# Tuning a nanobody against Immunity protein 74

The target, Immunity protein 74 from Bacillota (possibly one domain of it): MKITGGSNYIKFDLENGYVLKANGEMLVGNKFAVYRDSMKFWEAPHQNEEITEAQIIDIIEKVKRNTSNGTVQILFD

The starting nanobody: QVQLQESGGGLVQAGGSLRLSCAASGGTDSILLMGWFRQAPGKEREFVAASSLKDPTPYYADSVRGRFTISRDNAKNTVYLEMNSLKPEDTAVYYCAASKTFTVDPDDPEVYGFWGQGTQVTVSS

In silico complex, binder last:
């Protein structure tokens, strides 16, 4: 899974054709806070599919296993 | 639109030191990550070092850790690569790179949307 983002968004690229864009905010100390209620819809071509709770949990668990010691720490509200 | 200009390359003997500079211009307020990559003749481009720009945290390839230091001049939108204890295997074209995104994989060249033209570093034995 590849993770990129900007000042107010984050993208979770599952590397299988599915990318989730969520809202959030950059915090002091190289942290990004994800607004969990914004984890809803896949990007094109899957924009008509809604992400499930099981898929959200799976993304969160994958992020937690990938503990950042580099450029950013990702937090879920 | 973002433009990167490297400088400071040259010829140096093994054990010597060089300082590379990368000046960024054009839309620099949105740059979140800057890094250095290198490419020797006949080899693939490899990661050297990167730093986040908001709260600087350096990241190094294992092959340069302890010898190279990445730093930033906040006033000049410039990053530096101080290279010490240079070896012949450090001979390469060094490229500055920048991204408007943060990432958990700063060693992935696909993260970087902007690249300099490169500066040659040659370390003689």

The site combines the target's strand residues Lys2 to Gly5, Ile10, Met26 and Phe32 with loops around Gly6, Asn30 and Thr71. The nanobody approaches mainly through CDR3, helped by CDR2 and CDR1. Numbering is sequential along each chain, and residues belong to the binder unless assigned to the target.

All structures and binding effects here are computed, and none is an experimental finding.

## 1. Positions 55 and 102

In silico, leucine in place of Asp55 with glutamine in place of Phe102 should sharply lower affinity. In CDR2, Asp55 hydrogen-bonds to target Gly29 and Asn30. In CDR3, Phe102 sits against a largely greasy patch including target Ile10, Met26, Phe32 and Val72. No reliable complex emerges, and either change could be responsible.

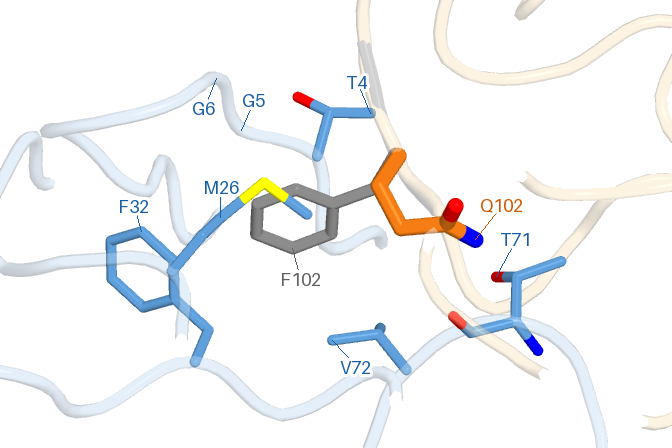
Glutamine (orange) in place of Phe102 (gray), overlaid on the earlier pose, with target residues in blue, including Met26, Phe32 and Val72. Throughout, dashed lines are the polar contacts of just the one model drawn; the text follows the consensus of the predictions, so the two can differ.

## 2. Position 102

Relative to the running best, leucine in place of Phe102 greatly weakens the predicted association. The mutant has no dependable pose. Leucine is still hydrophobic, so the patch probably needs the breadth of an aromatic ring as well.

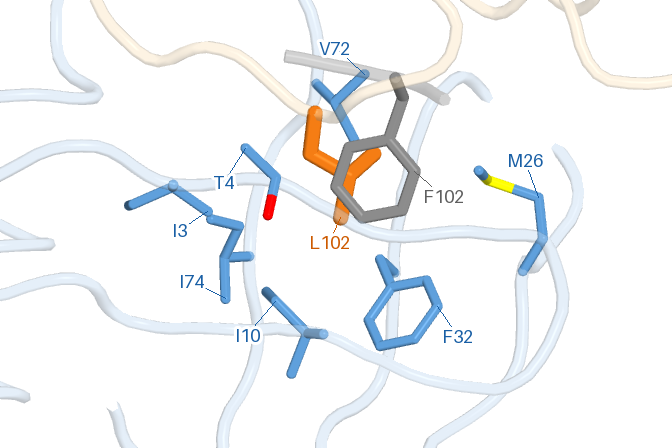
Leucine in place of Phe102, near target Ile10, Met26, Phe32 and Val72.

## 3. Position 101

With histidine in place of Thr101, the mutant is expected to bind less strongly than the running best. This CDR3 threonine only grazes target Thr4, Gly5 and Tyr9. The histidine's placement is uncertain, so contacts cannot explain the loss.

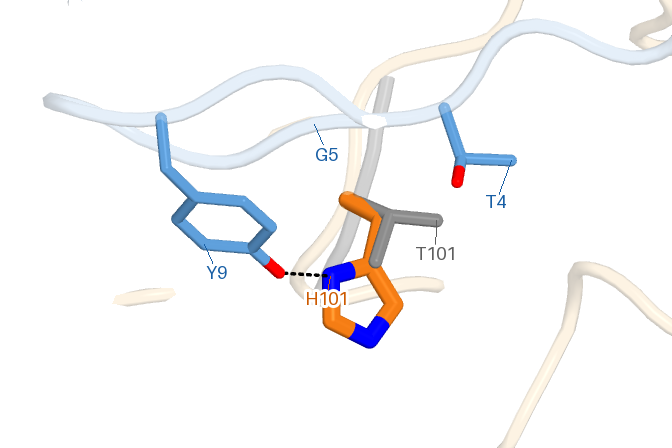
Histidine in place of Thr101, near target Thr4, Gly5 and Tyr9.

## 4. Positions 59 and 102

Asparagine in place of both Tyr59 and Phe102 makes the modelled interaction far weaker. Tyr59 in CDR2 rests on target Gly70, so two contacting rings give way to small amides. Lost packing is a plausible cause, though no trustworthy pose confirms it.

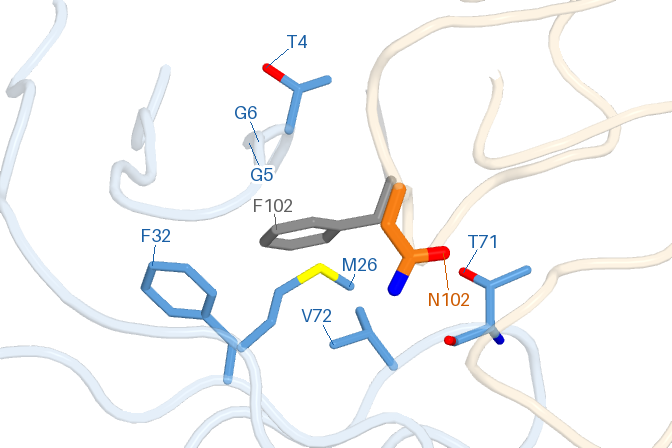
Asparagine in place of Phe102, overlaid on the earlier pose near target Met26, Phe32 and Val72.

## 5. Positions 57 and 102

Glutamine in place of Thr57 with tyrosine in place of Phe102 should, by prediction, lower affinity substantially. Thr57 hydrogen-bonds to target Asn30, and a longer side chain may miss it. Tyrosine could also push a hydroxyl into the greasy patch. The pose is unresolved, and the two effects cannot be separated.

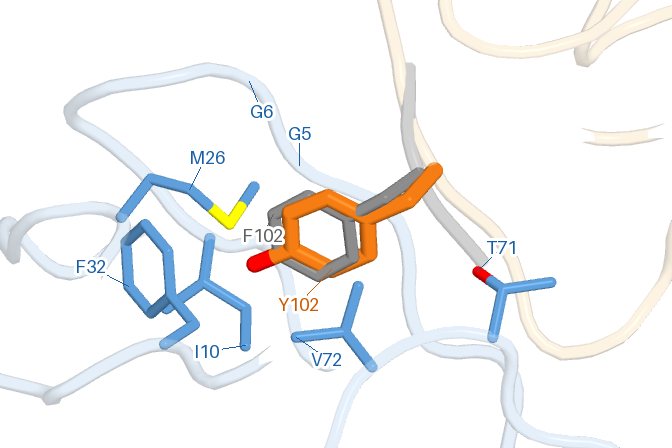
Tyrosine in place of Phe102, near target Ile10, Met26, Phe32 and Val72.

## 6. Positions 30 and 55

Phenylalanine in place of Ser30 with threonine in place of Asp55 severely weakens the computed association. Ser30 in CDR1 has no lasting contact, whereas Asp55 bonds to the target's Gly29–Asn30 loop. Disturbing that link might matter, but the docking is too uncertain to blame either change.

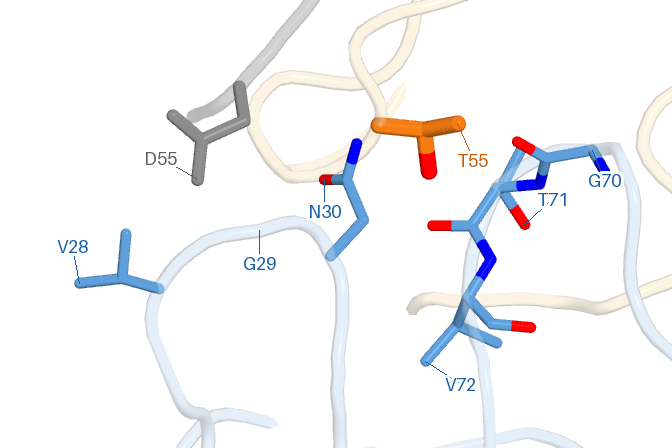
Threonine in place of Asp55, overlaid on the earlier pose near target Gly29 and Asn30.

## 7. Position 101

With glutamate in place of Thr101, the mutant is predicted to bind much more strongly. Where threonine merely brushes target Thr4, Gly5 and Tyr9, glutamate lies against all three and hydrogen-bonds to Tyr9. Its length apparently supplies packing while delivering a carboxylate to a polar partner. Glu101 joins the running best.

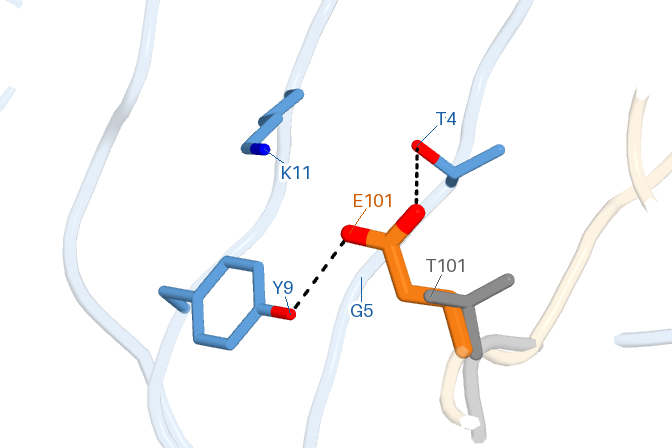
Glutamate in place of Thr101, near target Thr4, Gly5, Tyr9 and Lys11.

## 8. Positions 101 and 102

Relative to the new running best, threonine in place of Glu101 with glutamine in place of Phe102 makes the predicted interaction much weaker. This gives up the glutamate just gained and removes the ring from the hydrophobic patch. No credible pose remains, and both changes probably contribute.

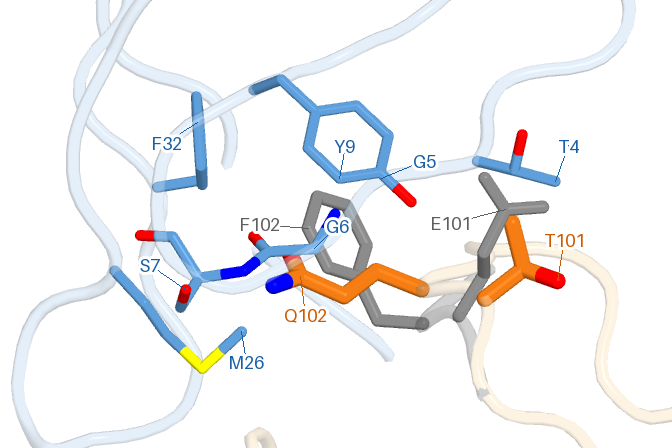
Threonine in place of Glu101 and glutamine in place of Phe102, overlaid on the earlier pose near target Tyr9, Met26 and Phe32.

## 9. Position 102

In silico, tryptophan in place of Phe102 should leave affinity about the same. It keeps phenylalanine's contacts, including the backbone hydrogen bond to target Gly5, while reaching target Ile3 and bonding to the Gly6 backbone. Meanwhile, Asp55 and Thr57 lose their hydrogen bonds to the target's Gly29–Asn30 loop, perhaps cancelling the gain. The running best keeps Phe102.

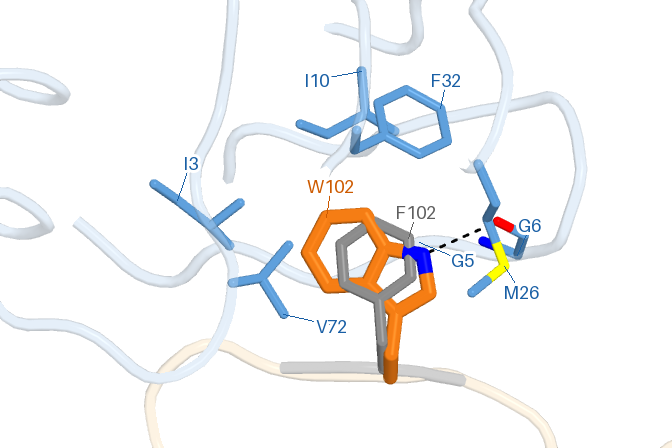
Tryptophan in place of Phe102, near target Ile3, Gly6, Met26 and Phe32.

## 10. Position 102

Leucine in place of Phe102, now alongside Glu101, greatly weakens the modelled association. As in mutant 2, there is no settled pose. The improved neighbour evidently cannot make up for the missing ring.

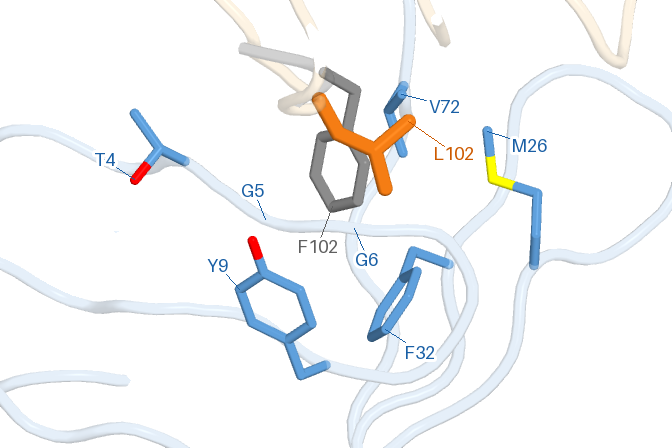
Leucine in place of Phe102, near target Met26, Phe32 and Val72.

## 11. Positions 52 and 103

With threonine in place of Ser52 and glycine in place of Thr103, the mutant is expected to bind less strongly. Thr103 hydrogen-bonds to target Ile3 and Thr71, which glycine only skims. Position 52 in CDR2 trades a faint contact with target Asn30 for one with Thr71. The pose shifts, and Asp55 and Thr57 lose their hydrogen bonds. A looser CDR3 is one possible cause, though neither change is isolated.

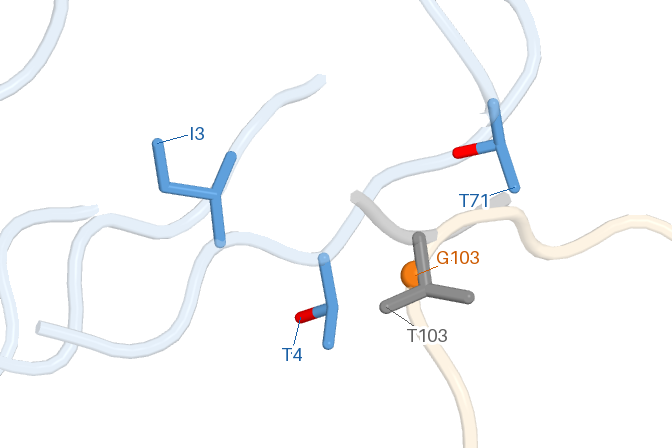
Glycine in place of Thr103, near target Ile3, Thr4 and Thr71.

## 12. Position 104

Phenylalanine in place of Val104 makes the computed interaction far weaker. The ring keeps valine's packing and backbone pairing with target Ile3 and also reaches target Val72 and Ile74. However, the backbone bond to target Thr71 disappears, as do Asp55's hydrogen bonds and Leu32's contact with target Gly6. The extra bulk seems to unseat the other loops.

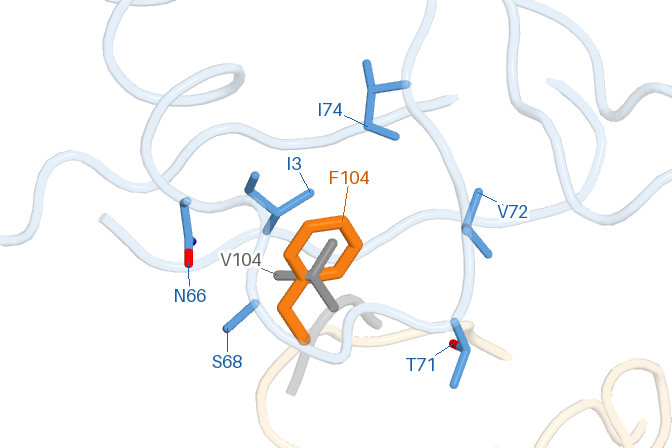
Phenylalanine in place of Val104, near target Ile3, Val72 and Ile74.

## 13. Positions 52 and 102

In silico, valine in place of Ser52 with tryptophan in place of Phe102 should raise affinity. Valine lightly meets target Thr71 and Val72, and neighbouring Leu53 gains packing on target Asn30 and Val72. Tryptophan loses target Met26 but adds Ile3 and hydrogen bonds to the Gly5 and Gly6 backbones. Since tryptophan alone is neutral in mutant 9, the gain likely comes from valine or the pairing. Both carry forward.

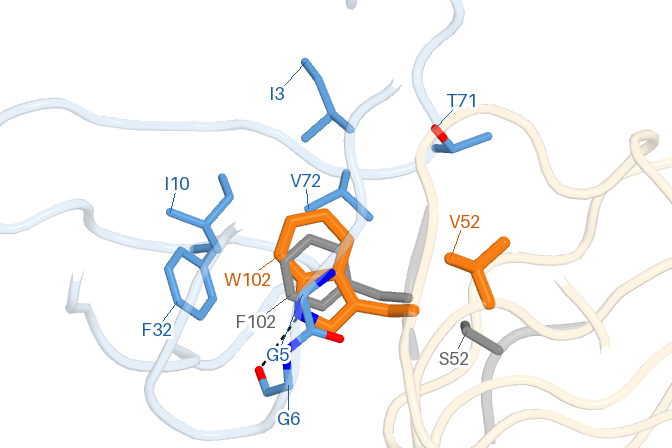
Valine in place of Ser52 and tryptophan in place of Phe102, near target Gly5, Gly6, Thr71 and Val72.

## 14. Position 101

Relative to the running best, aspartate in place of Glu101 sharply weakens the predicted association. Glutamate by now also forms a salt bridge with target Lys11. Aspartate keeps the hydrogen bond to target Tyr9 but loses the bridge and the packing. The charge is unchanged, so reach appears to be what matters.

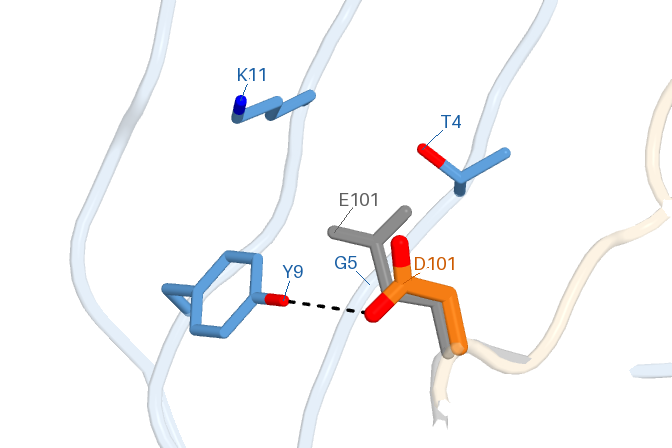
Aspartate in place of Glu101, near target Tyr9 and Lys11.

## 15. Position 102

With threonine in place of Trp102, the mutant is predicted to bind far less strongly and has no convincing pose. A small polar side chain presumably leaves bare the surface that the indole covers, including target Ile10, Phe32 and Val72.

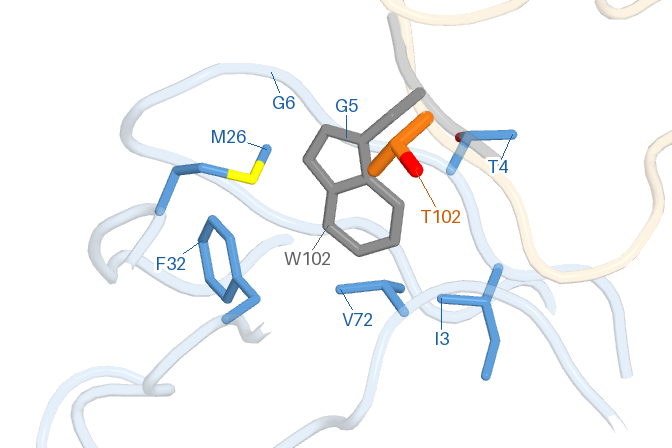
Threonine in place of Trp102, near target Met26, Phe32 and Val72.

## 16. Position 106

Lysine in place of Pro106 makes the modelled interaction much weaker. Both residues lean on target Thr71, but Val104 loses its backbone bond to that threonine, Thr57 its bond to target Asn30, and Leu53 its contact with target Val72. Proline's rigidity may be holding CDR3 in shape.

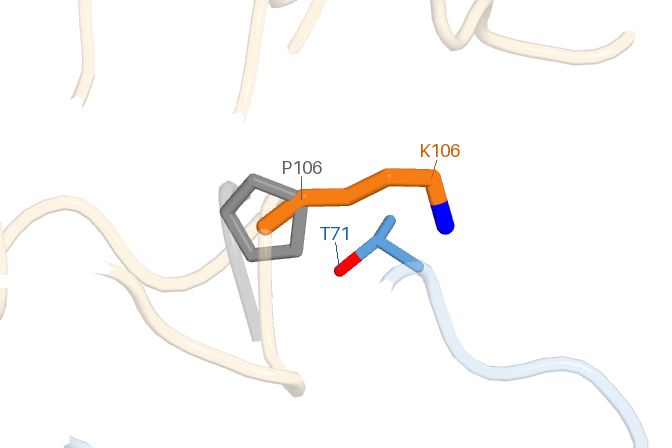
Lysine in place of Pro106, beside target Thr71.

## 17. Position 106

Asparagine in place of Pro106 should, by prediction, lower affinity greatly. It keeps the packing on target Thr71 and adds a hydrogen bond there, yet Leu32 parts from target Met26, and Leu53 from target Asn30 and Val72. Two different replacements now point to a structural role for proline.

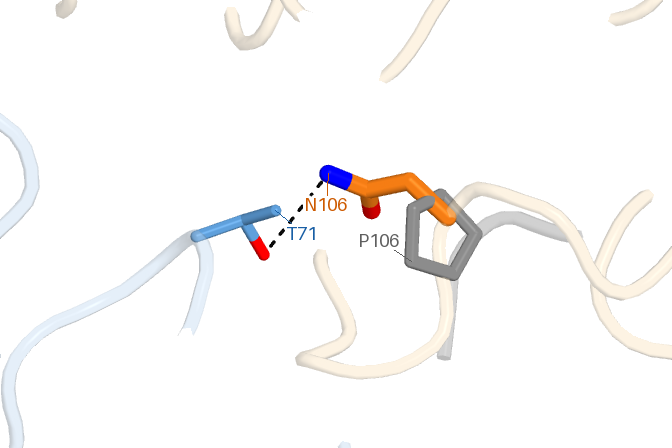
Asparagine in place of Pro106, beside target Thr71.

## 18. Positions 32 and 52

Tyrosine in place of Leu32 with isoleucine in place of Val52 strengthens the computed association. In CDR1, tyrosine keeps target Gly6 and trades Met26 for packing and a hydrogen bond at Ser7. Isoleucine turns a glancing contact with target Thr71 into real packing. Elsewhere, Trp102 picks up target Met26 and Glu101 bonds to target Thr4, although Asp55 and Val104 each lose a hydrogen bond. Either change could supply the gain, and both are kept.

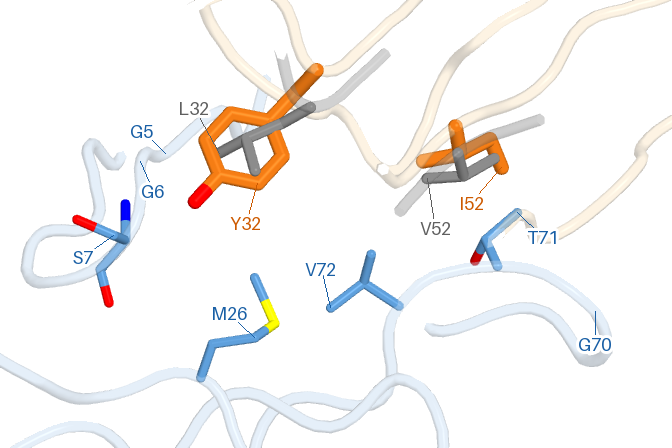
Tyrosine in place of Leu32 and isoleucine in place of Val52, near target Gly6, Ser7 and Thr71.

## The overall best design

Mutant 18 carries Tyr32, Ile52, Glu101 and Trp102. It has a confidently modelled interface and is predicted to bind far more strongly than the start.

Its sequence: QVQLQESGGGLVQAGGSLRLSCAASGGTDSIYLMGWFRQAPGKEREFVAASILKDPTPYYADSVRGRFTISRDNAKNTVYLEMNSLKPEDTAVYYCAASKEWTVDPDDPEVYGFWGQGTQVTVSS

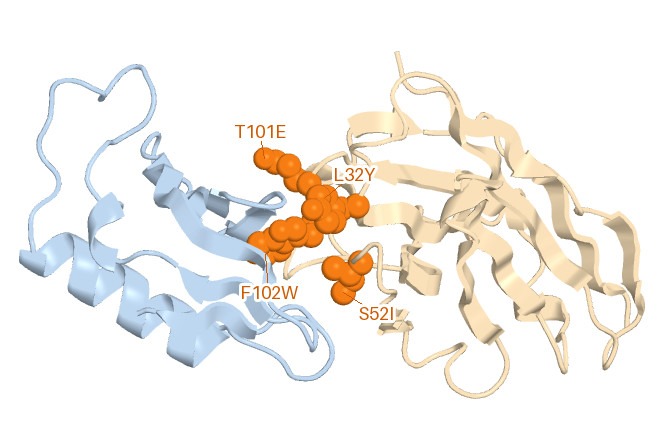
The final complex, with the target pale blue, the binder pale orange and side chains that differ from the start as orange spheres.

## What this target wants from a binder

The predictions favor a CDR3 anchored by phenylalanine or tryptophan at 102, covering target Ile10, Met26, Phe32 and Val72. Beside it they favor glutamate at 101, long enough to engage target Tyr9 and Lys11. Thr103 and a compact Val104 hold the target's strand at Ile3, and Pro106 appears to brace the loop. Asp108 and Glu110 pair with target Lys2, though neither is tested.

Around this core, the favored designs have a branched hydrophobic residue at 52 near target Thr71 and tyrosine at 32 near target Ser7, both supported only by paired changes.

The predictions argue against non-aromatic residues at 102, aspartate or histidine at 101, a bulky ring at 104 and replacing Pro106. Judge a new contact by the whole interface, because a local gain can come with losses in the other loops.